Side-chain changes in a nanobody designed against SinR

Target, the bacterial HTH-type transcriptional regulator SinR: MIFLDALGKRIRELRNDRGIAQEDFAHARGLNRSYMGSVERGERNVSAINLKKMADALGVSVNSLFNQIK

Starting nanobody, numbered sequentially along the chain: QVQLQESGGGLVQSGGSLRLSCAASRNISSLEYMGWYRQAPGNQRELVASINSDGVIQYVDSVKGRFTISRDIAENTVYLQMNSLNPEDTAVYYCKGVELIRLIWYPYWGKGTQVTVSS

Co-folded model of the target and the binder:
């Protein structure tokens, strides 16, 4: 799915740019590593609450996670 | 900088219990999460349990119902209560903490404590 692929890629890029291990990112946000991997691969729909948690940890607005997705 | 010191490891018979402690050098409420990892000989270090700043807890499936992670913010200490131990739980147990300062993520590890479960 193009939307989830773009969202997952954006999250992964932001996390990687900051040098954050996927497992650390997941556990800091109350998620497990398998869930986080699925999100980044575009295989899982993400709740608004979880997007907010991810955006906060990345230091970006929730809105910015969608800027590259139309 | 956060220093983490594990204690409470040792030798225990199968079916027994141990309680691990991880004392932190400063306020653990500011850490994004803390957790316990373990490494058996020949294996990669694996997560056992974690607790984040909101109190959300995760366990690996093999320890659910047997292990309990908890924390005492006033004591700056995280605990792992390990019940119904079996020989497969034999490993070095490590405390981990992760801090987020100005968008930079800092992982901290303890030096480990040995847990040995005899059959």
């Amino acid at each position: 799915m193009i939307f989830l692929d773009a969202l997952g890629k954006r999250i992964r890029e932001l996390r990687n740019d900051r040098g954050i291990a996927q497992e650390d990112f997941a556990h800091a946000r109350g998620l497990n590593r398998s869930y986080m991997g699925s999100v980044e691969r575009g295989e899982r729909n993400v709740s608004a609450i979880n997007l907010k948690k991810m955006a906060d940890a990345l230091g970006v607005s929730v809105n910015s996670l969608f800027n590259q997705i139309k | 900088q956060v220093q983490l010191q594990e204690s409470g490891g040792g030798l225990v018979q199968s079916g027994g219990s141990l309680r691990l402690s991880c004392a932190a050098s400063r306020n653990i409420s500011s850490l994004e999460y803390m957790g316990w990892y373990r490494q058996a000989p020949g294996n990669q270090r694996e997560l056992v349990a974690s607790i984040n700043s909101d109190g959300v807890i995760q366990y690996v499936d093999s320890v659910k119902g047997r292990f309990t992670i908890s924390r005492d913010i006033a004591e700056n200490t995280v605990y792992l209560q390990m019940n119904s131990l079996n020989p497969e739980d034999t490993a070095v147990y490590y405390c981990k903490g992760v801090e987020l300062i100005r968008l930079i993520w800092y992982p901290y590890w303890g030096k480990g404590t040995q847990v040995t479960v005899s059959s």

All structures and outcomes described here are computed predictions, and none has been measured.

Design 1. The change Tyr33Trp, in CDR1 of the nanobody, is predicted to weaken binding. Tyr33 lies against Asp24, His27 and Ala28 on a target helix and hydrogen-bonds to Asp24, whereas the tryptophan variant cannot be placed reliably. The indole lacks a hydroxyl and may be too bulky for this surface. The starting sequence remains the working design.

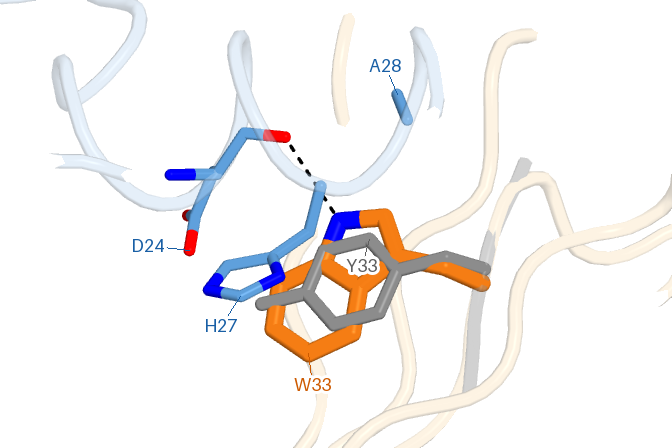
Tyr33Trp beside target Asp24, His27 and Ala28, with the old side chain in gray, the new one in orange and target residues in blue. Here and below, any dashes link polar atoms that lie close in one sampled model; the description keeps to bonds found in a majority of the models.

Design 2. Lys96Tyr, in CDR3, is disfavored by the calculation and is dropped. Lys96 forms a salt bridge with target Asp24, which a neutral ring cannot reproduce. Loss of the charge pair is a plausible cause, although the variant's own contacts are uncertain.

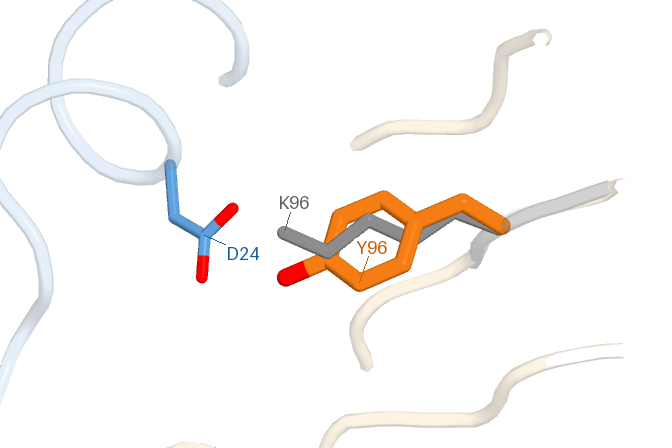
Lys96Tyr near target Asp24, overlaid on the earlier pose.

Design 3. Asp54Glu/Gln58Leu/Trp105Tyr is predicted to strengthen binding and becomes the working design. In CDR2, Asp54 has no stable partner, but the longer Glu54 reaches target Lys53 to form a salt bridge. Leu58 gives up the glutamine's hydrogen bond to the target Gly30 backbone and rests against His27, Gly30 and Leu31. In CDR3, Tyr105 keeps the tryptophan's contacts with target Ile20, Asp24 and Ala28, loses those with Phe25 and Ala57, and hydrogen-bonds to Arg29. Target His27 also switches its hydrogen bond from nanobody Ser50 to framework Tyr37. The gain cannot be assigned to any one change.

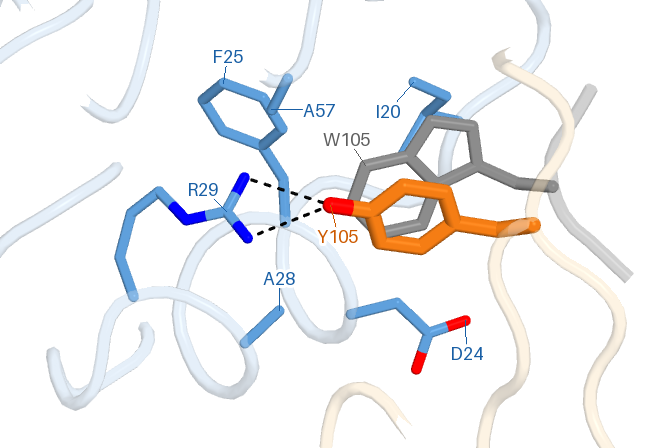
Trp105Tyr among target Ile20, Asp24, Phe25, Ala28, Arg29 and Ala57.

Design 4. With Glu32Arg/Lys96Asp/Tyr105Arg, predicted affinity decreases sharply, and the changes are discarded. In the working design, Glu32 of CDR1 pairs with target Arg29, and Lys96 with target Asp24. Both nanobody charges are now reversed, and Arg105 could bring further positive charge near target Arg29. Repulsion is a likely explanation, though no dependable complex emerges.

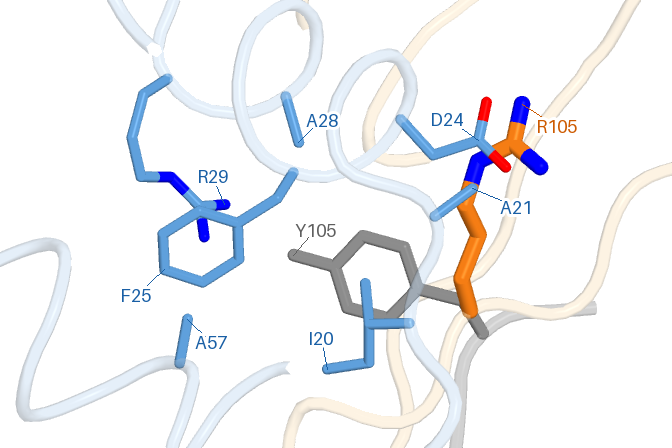
Tyr105Arg on the earlier pose, near target Ile20, Asp24, Ala28 and Arg29.

Design 5. Ser50Gln/Leu58Thr/Lys96Arg is predicted to diminish binding greatly and is not kept. Ser50 of CDR2 only grazes target His27, where glutamine may crowd the interface, and threonine offers less nonpolar surface than Leu58 to target Gly30 and Leu31. Arg96 retains the positive charge in a different shape. The variant's placement is uncertain, and these effects cannot be separated.

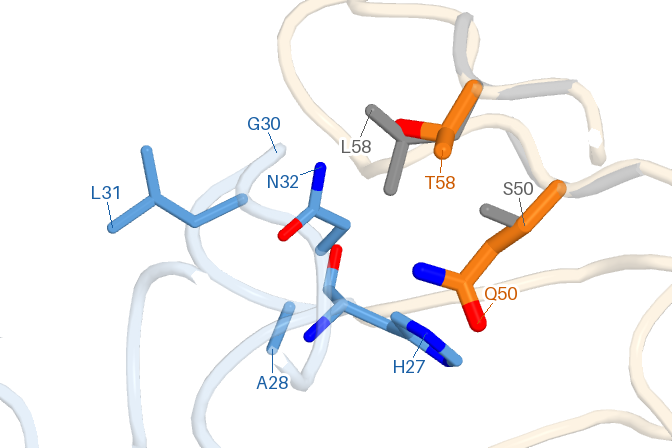
Leu58Thr and Ser50Gln on the earlier pose, near target His27, Gly30 and Leu31.

Design 6. Leu58Pro/Lys96Trp/Tyr105Phe is strongly disfavored by the calculation, so the working design stands. No binding mode is well defined. Trp96 cannot form the salt bridge to target Asp24, Phe105 lacks the hydroxyl suited to bonding with target Arg29, and proline may distort the nanobody backbone at position 58.

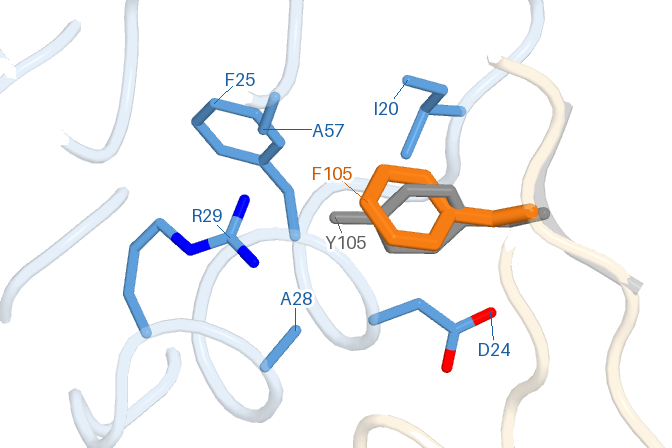
Tyr105Phe on the earlier pose, near target Ile20, Asp24 and Arg29.

Design 7. Tyr33Asp/Ser50Leu/Lys96Asn is predicted to be very harmful and is set aside. Tyr33 and Lys96 both engage target Asp24, which would now face a like charge with no lysine to compensate. Leu50 would also add bulk near target His27. This reading rests on the old contacts, since the new ones are unresolved.

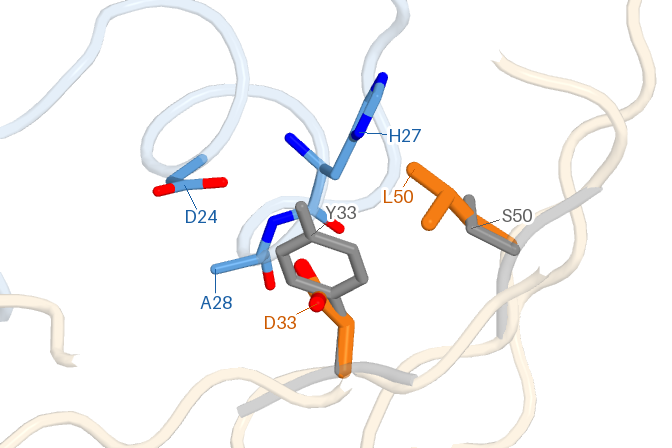
Tyr33Asp and Ser50Leu on the earlier pose, beside target Asp24, His27 and Ala28.

Design 8. Val98Pro/Leu103Arg/Tyr105Trp, all in CDR3, is predicted to weaken binding markedly and is not adopted. In the working design, Val98 lightly touches target Asp24, Leu103 meets target Gly59, and Tyr105 hydrogen-bonds to target Arg29. A proline, a new charge and a larger ring may together reshape the loop, but the variant is not modelled well enough to tell.

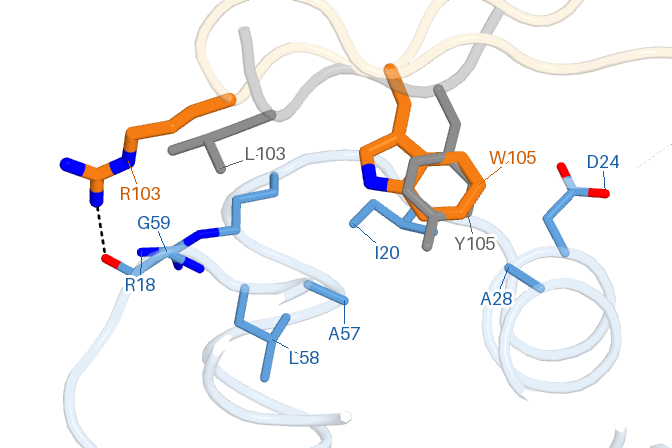
Tyr105Trp and Leu103Arg with target Arg18, Ile20, Asp24, Ala57 and Gly59.

Design 9. Predicted affinity decreases steeply with Asn52Asp/Glu54Ala/Tyr105Arg, which is dropped. Asn52 of CDR2 hydrogen-bonds to the backbone of target Ala28, probably as a donor, a role aspartate cannot fill. Ala54 forfeits the salt bridge to target Lys53, and Arg105 removes the ring lying on target Ile20, Asp24 and Ala28. No reliable new arrangement appears.

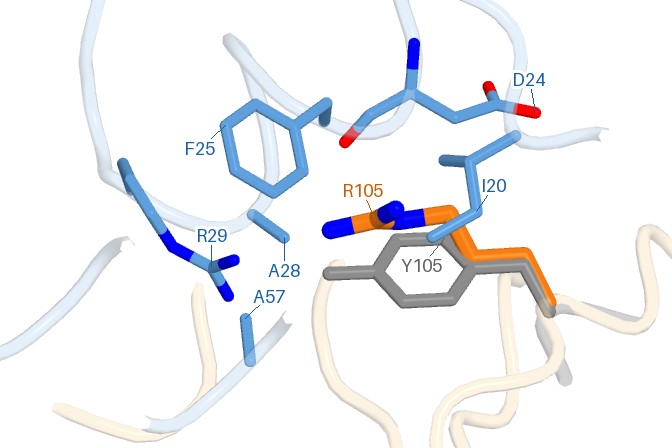
Tyr105Arg overlaid on the earlier pose, with target Ile20, Asp24, Ala28 and Arg29.

Design 10. Leu31Phe/Leu103Gly/Tyr105Trp is predicted to diminish binding, leaving the working design unchanged. Nanobody position 31, in CDR1, makes no lasting target contact with either residue. Gly103 loses the leucine's contact with target Gly59 and gains nothing stable. Trp105 recovers target Phe25 and Ala57 but gives up the hydrogen bond to Arg29, so broader aromatic packing is evidently not enough in this combination.

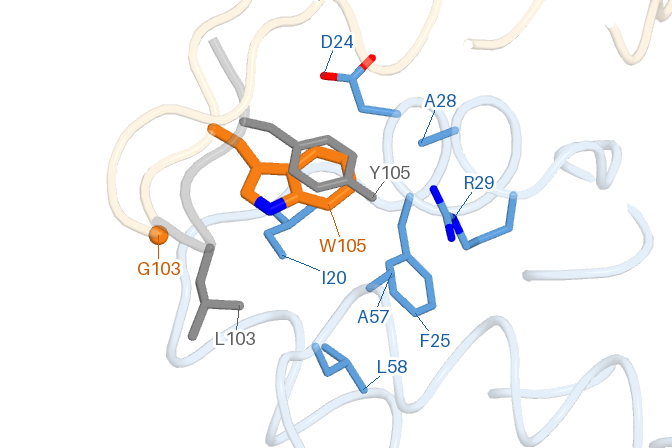
Tyr105Trp and Leu103Gly with target Ile20, Phe25, Arg29, Ala57 and Leu58.

Design 11. Tyr33Met/Asn52Ala/Tyr105Ser is heavily disfavored by the calculation and is discarded. It removes the tyrosine rings that cover target Asp24 and Ala28, along with the amide that bonds to the Ala28 backbone. The smaller or more flexible replacements probably fit the helix poorly, and their contacts cannot be assigned.

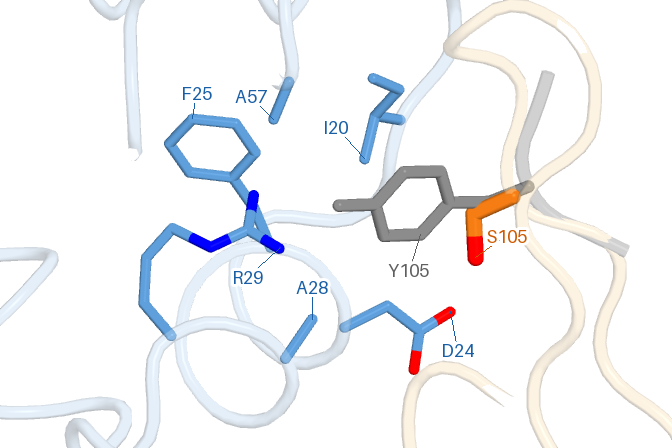
Tyr105Ser on the earlier pose, near target Ile20, Asp24 and Ala28.

Design 12. Tyr33Leu/Asn52Ala/Tyr105Pro is predicted to weaken binding severely and is not retained. The complex is again poorly defined. None of these side chains can replace the hydrogen bonds to target Asp24, Ala28 and Arg29, which suggests that nonpolar character alone does not serve this group of positions.

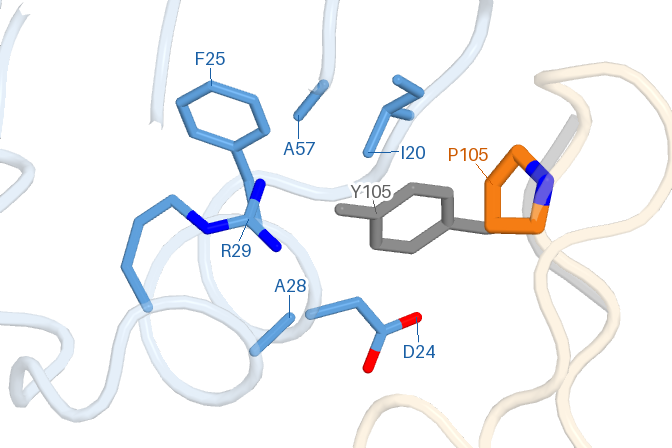
Tyr105Pro on the earlier pose, near target Asp24, Ala28 and Arg29.

Design 13. Ser29Ala/Leu58Gln/Tyr105Trp is predicted to be harmful, and the working design is kept. Nanobody position 29, in CDR1, has no persistent target contact before or after. Gln58 and Trp105 resume their starting contacts, and the hydrogen bond of target His27 returns from nanobody Tyr37 to Ser50. Because Glu54 is still present, Leu58, Tyr105 or both probably contribute to the gain in design 3, although an effect of Ala29 is not excluded.

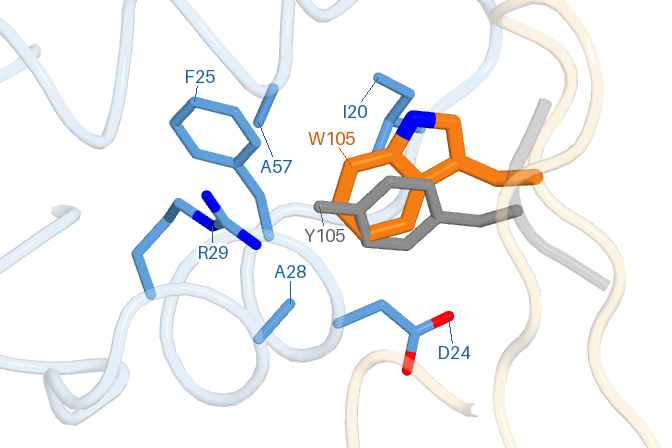
Tyr105Trp among target Ile20, Asp24, Phe25, Ala28, Arg29 and Ala57.

Design 14. With Tyr33Glu/Asn52Ile/Leu58Phe, predicted affinity decreases greatly, and the changes are dropped. Glu33 would put negative charge where tyrosine bonds to target Asp24, and the Ile52 side chain cannot bond to the target Ala28 backbone. Phe58 may also fit less well than leucine against target Gly30 and Leu31. There is no trustworthy structure to distinguish these possibilities.

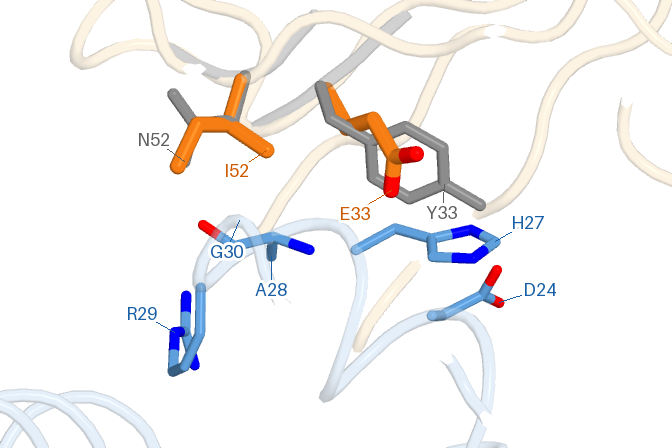
Tyr33Glu and Asn52Ile on the earlier pose, beside target Asp24, His27 and Ala28.

Design 15. Glu32Ser/Met34Val/Arg102Gly is predicted to boost binding and becomes the working design. Ser32 loses the salt bridge to target Arg29 and only brushes Ala28. Position 34 in CDR1 has no stable target contact with either residue, and Gly102 in CDR3 just reaches target Ala57, whereas arginine had no steady partner. Elsewhere, nanobody Tyr33 gains a hydrogen bond to target His27, and Val98 and Leu100 settle against target Asp24 and Ile20, respectively. Leu103 leaves target Gly59, and Tyr105 releases target Ala28 and Arg29. Glycine may let CDR3 reseat itself, but no change is tested alone.

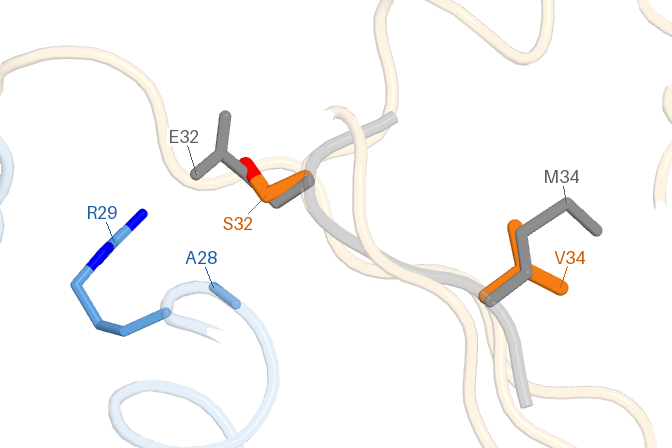
Glu32Ser and Met34Val with target Ala28 and Arg29.

Design 16. Leu103Gly is predicted to strengthen binding and is carried forward. Leu103, by now resting on target Arg18, gives way to a glycine whose backbone hydrogen-bonds to that of target Ala57. Nanobody Gly102 adds main-chain bonds to target Asp56 and Ala57, and Leu100 gains contact with Ala57, while Asn52 loses its packing against target Ala28. Removing the side chain seems to let the loop approach the end of this target helix. The same change forms no such bonds in design 10, so its benefit probably depends on the surrounding sequence.

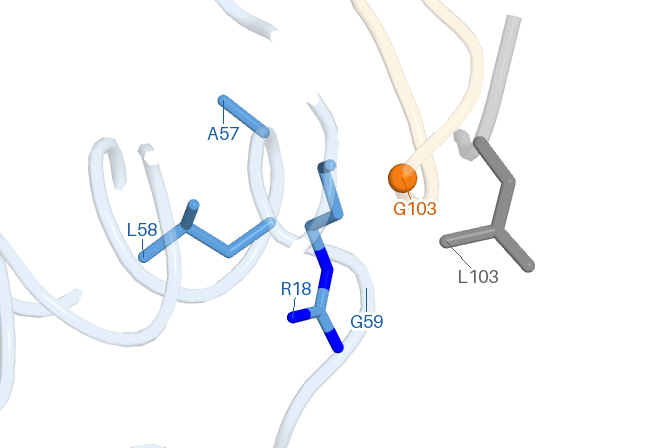
Leu103Gly beside target Arg18, Ala57, Leu58 and Gly59.

Design 17. Ser32Thr/Tyr33Arg/Gly103Asp is strongly disfavored by the calculation and is not kept. Ser32 has little contact to lose, but Arg33 removes the phenol that bonds to target Asp24 and His27, and Asp103 may hinder the close backbone approach to target Ala57. The variant's own contacts remain undetermined.

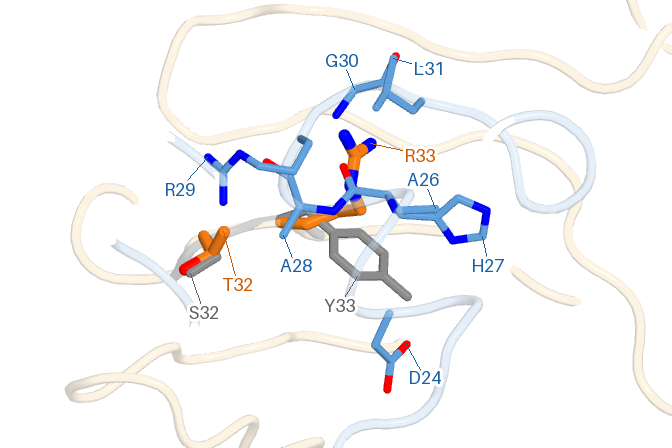
Tyr33Arg and Ser32Thr on the earlier pose, near target Asp24, His27, Ala28 and Arg29.

Design 16 is the best overall, carrying Glu32Ser/Met34Val/Asp54Glu/Gln58Leu/Arg102Gly/Leu103Gly/Trp105Tyr. It is predicted to bind far better than the starting nanobody, and its interface is modelled with moderate confidence.

Final nanobody: QVQLQESGGGLVQSGGSLRLSCAASRNISSLSYVGWYRQAPGNQRELVASINSEGVILYVDSVKGRFTISRDIAENTVYLQMNSLNPEDTAVYYCKGVELIGGIYYPYWGKGTQVTVSS

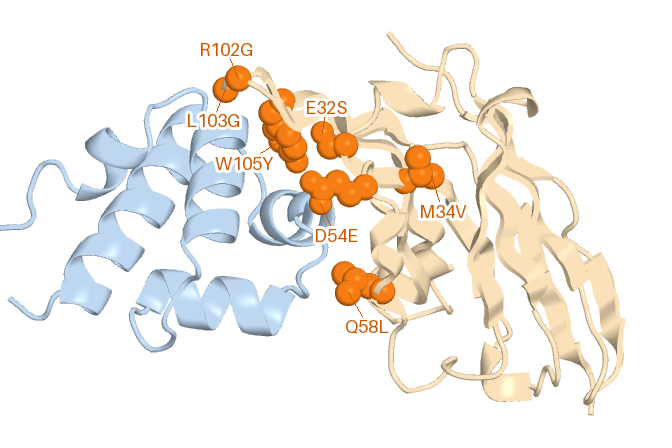
The final complex, with the target in pale blue, the nanobody in pale orange and side chains that differ from the start as orange spheres.

The predictions favor a binder that covers the target helix around Asp24, His27 and Ala28. Target Asp24 is met by a positive Lys96, a compact Val98, and tyrosines at 33 and 105 that supply both packing and hydrogen bonds. Single changes support Tyr33 and Lys96, whereas the evidence for Tyr105 comes from combinations. Framework Tyr37 and Leu47 engage target His27. In CDR2, the favored set is an amide at 52 for the target Ala28 backbone, glutamate at 54 for target Lys53, and aliphatic residues at 56 and 58 for the target loop at Gly30 and Leu31. In CDR3, nonpolar Leu100 covers target Ile20, Phe25 and Ala57, while glycines at 102 and 103 pair with the target backbone around Asp56 and Ala57.

The calculation disfavors every tested design that replaces nanobody Tyr33, Asn52 or Lys96, including those that put an acid near target Asp24, as well as combinations that remove the ring at 105 or restore tryptophan there. The salt bridge to target Arg29 appears dispensable, and at the CDR3 tip close backbone contact can be favored over a larger side chain.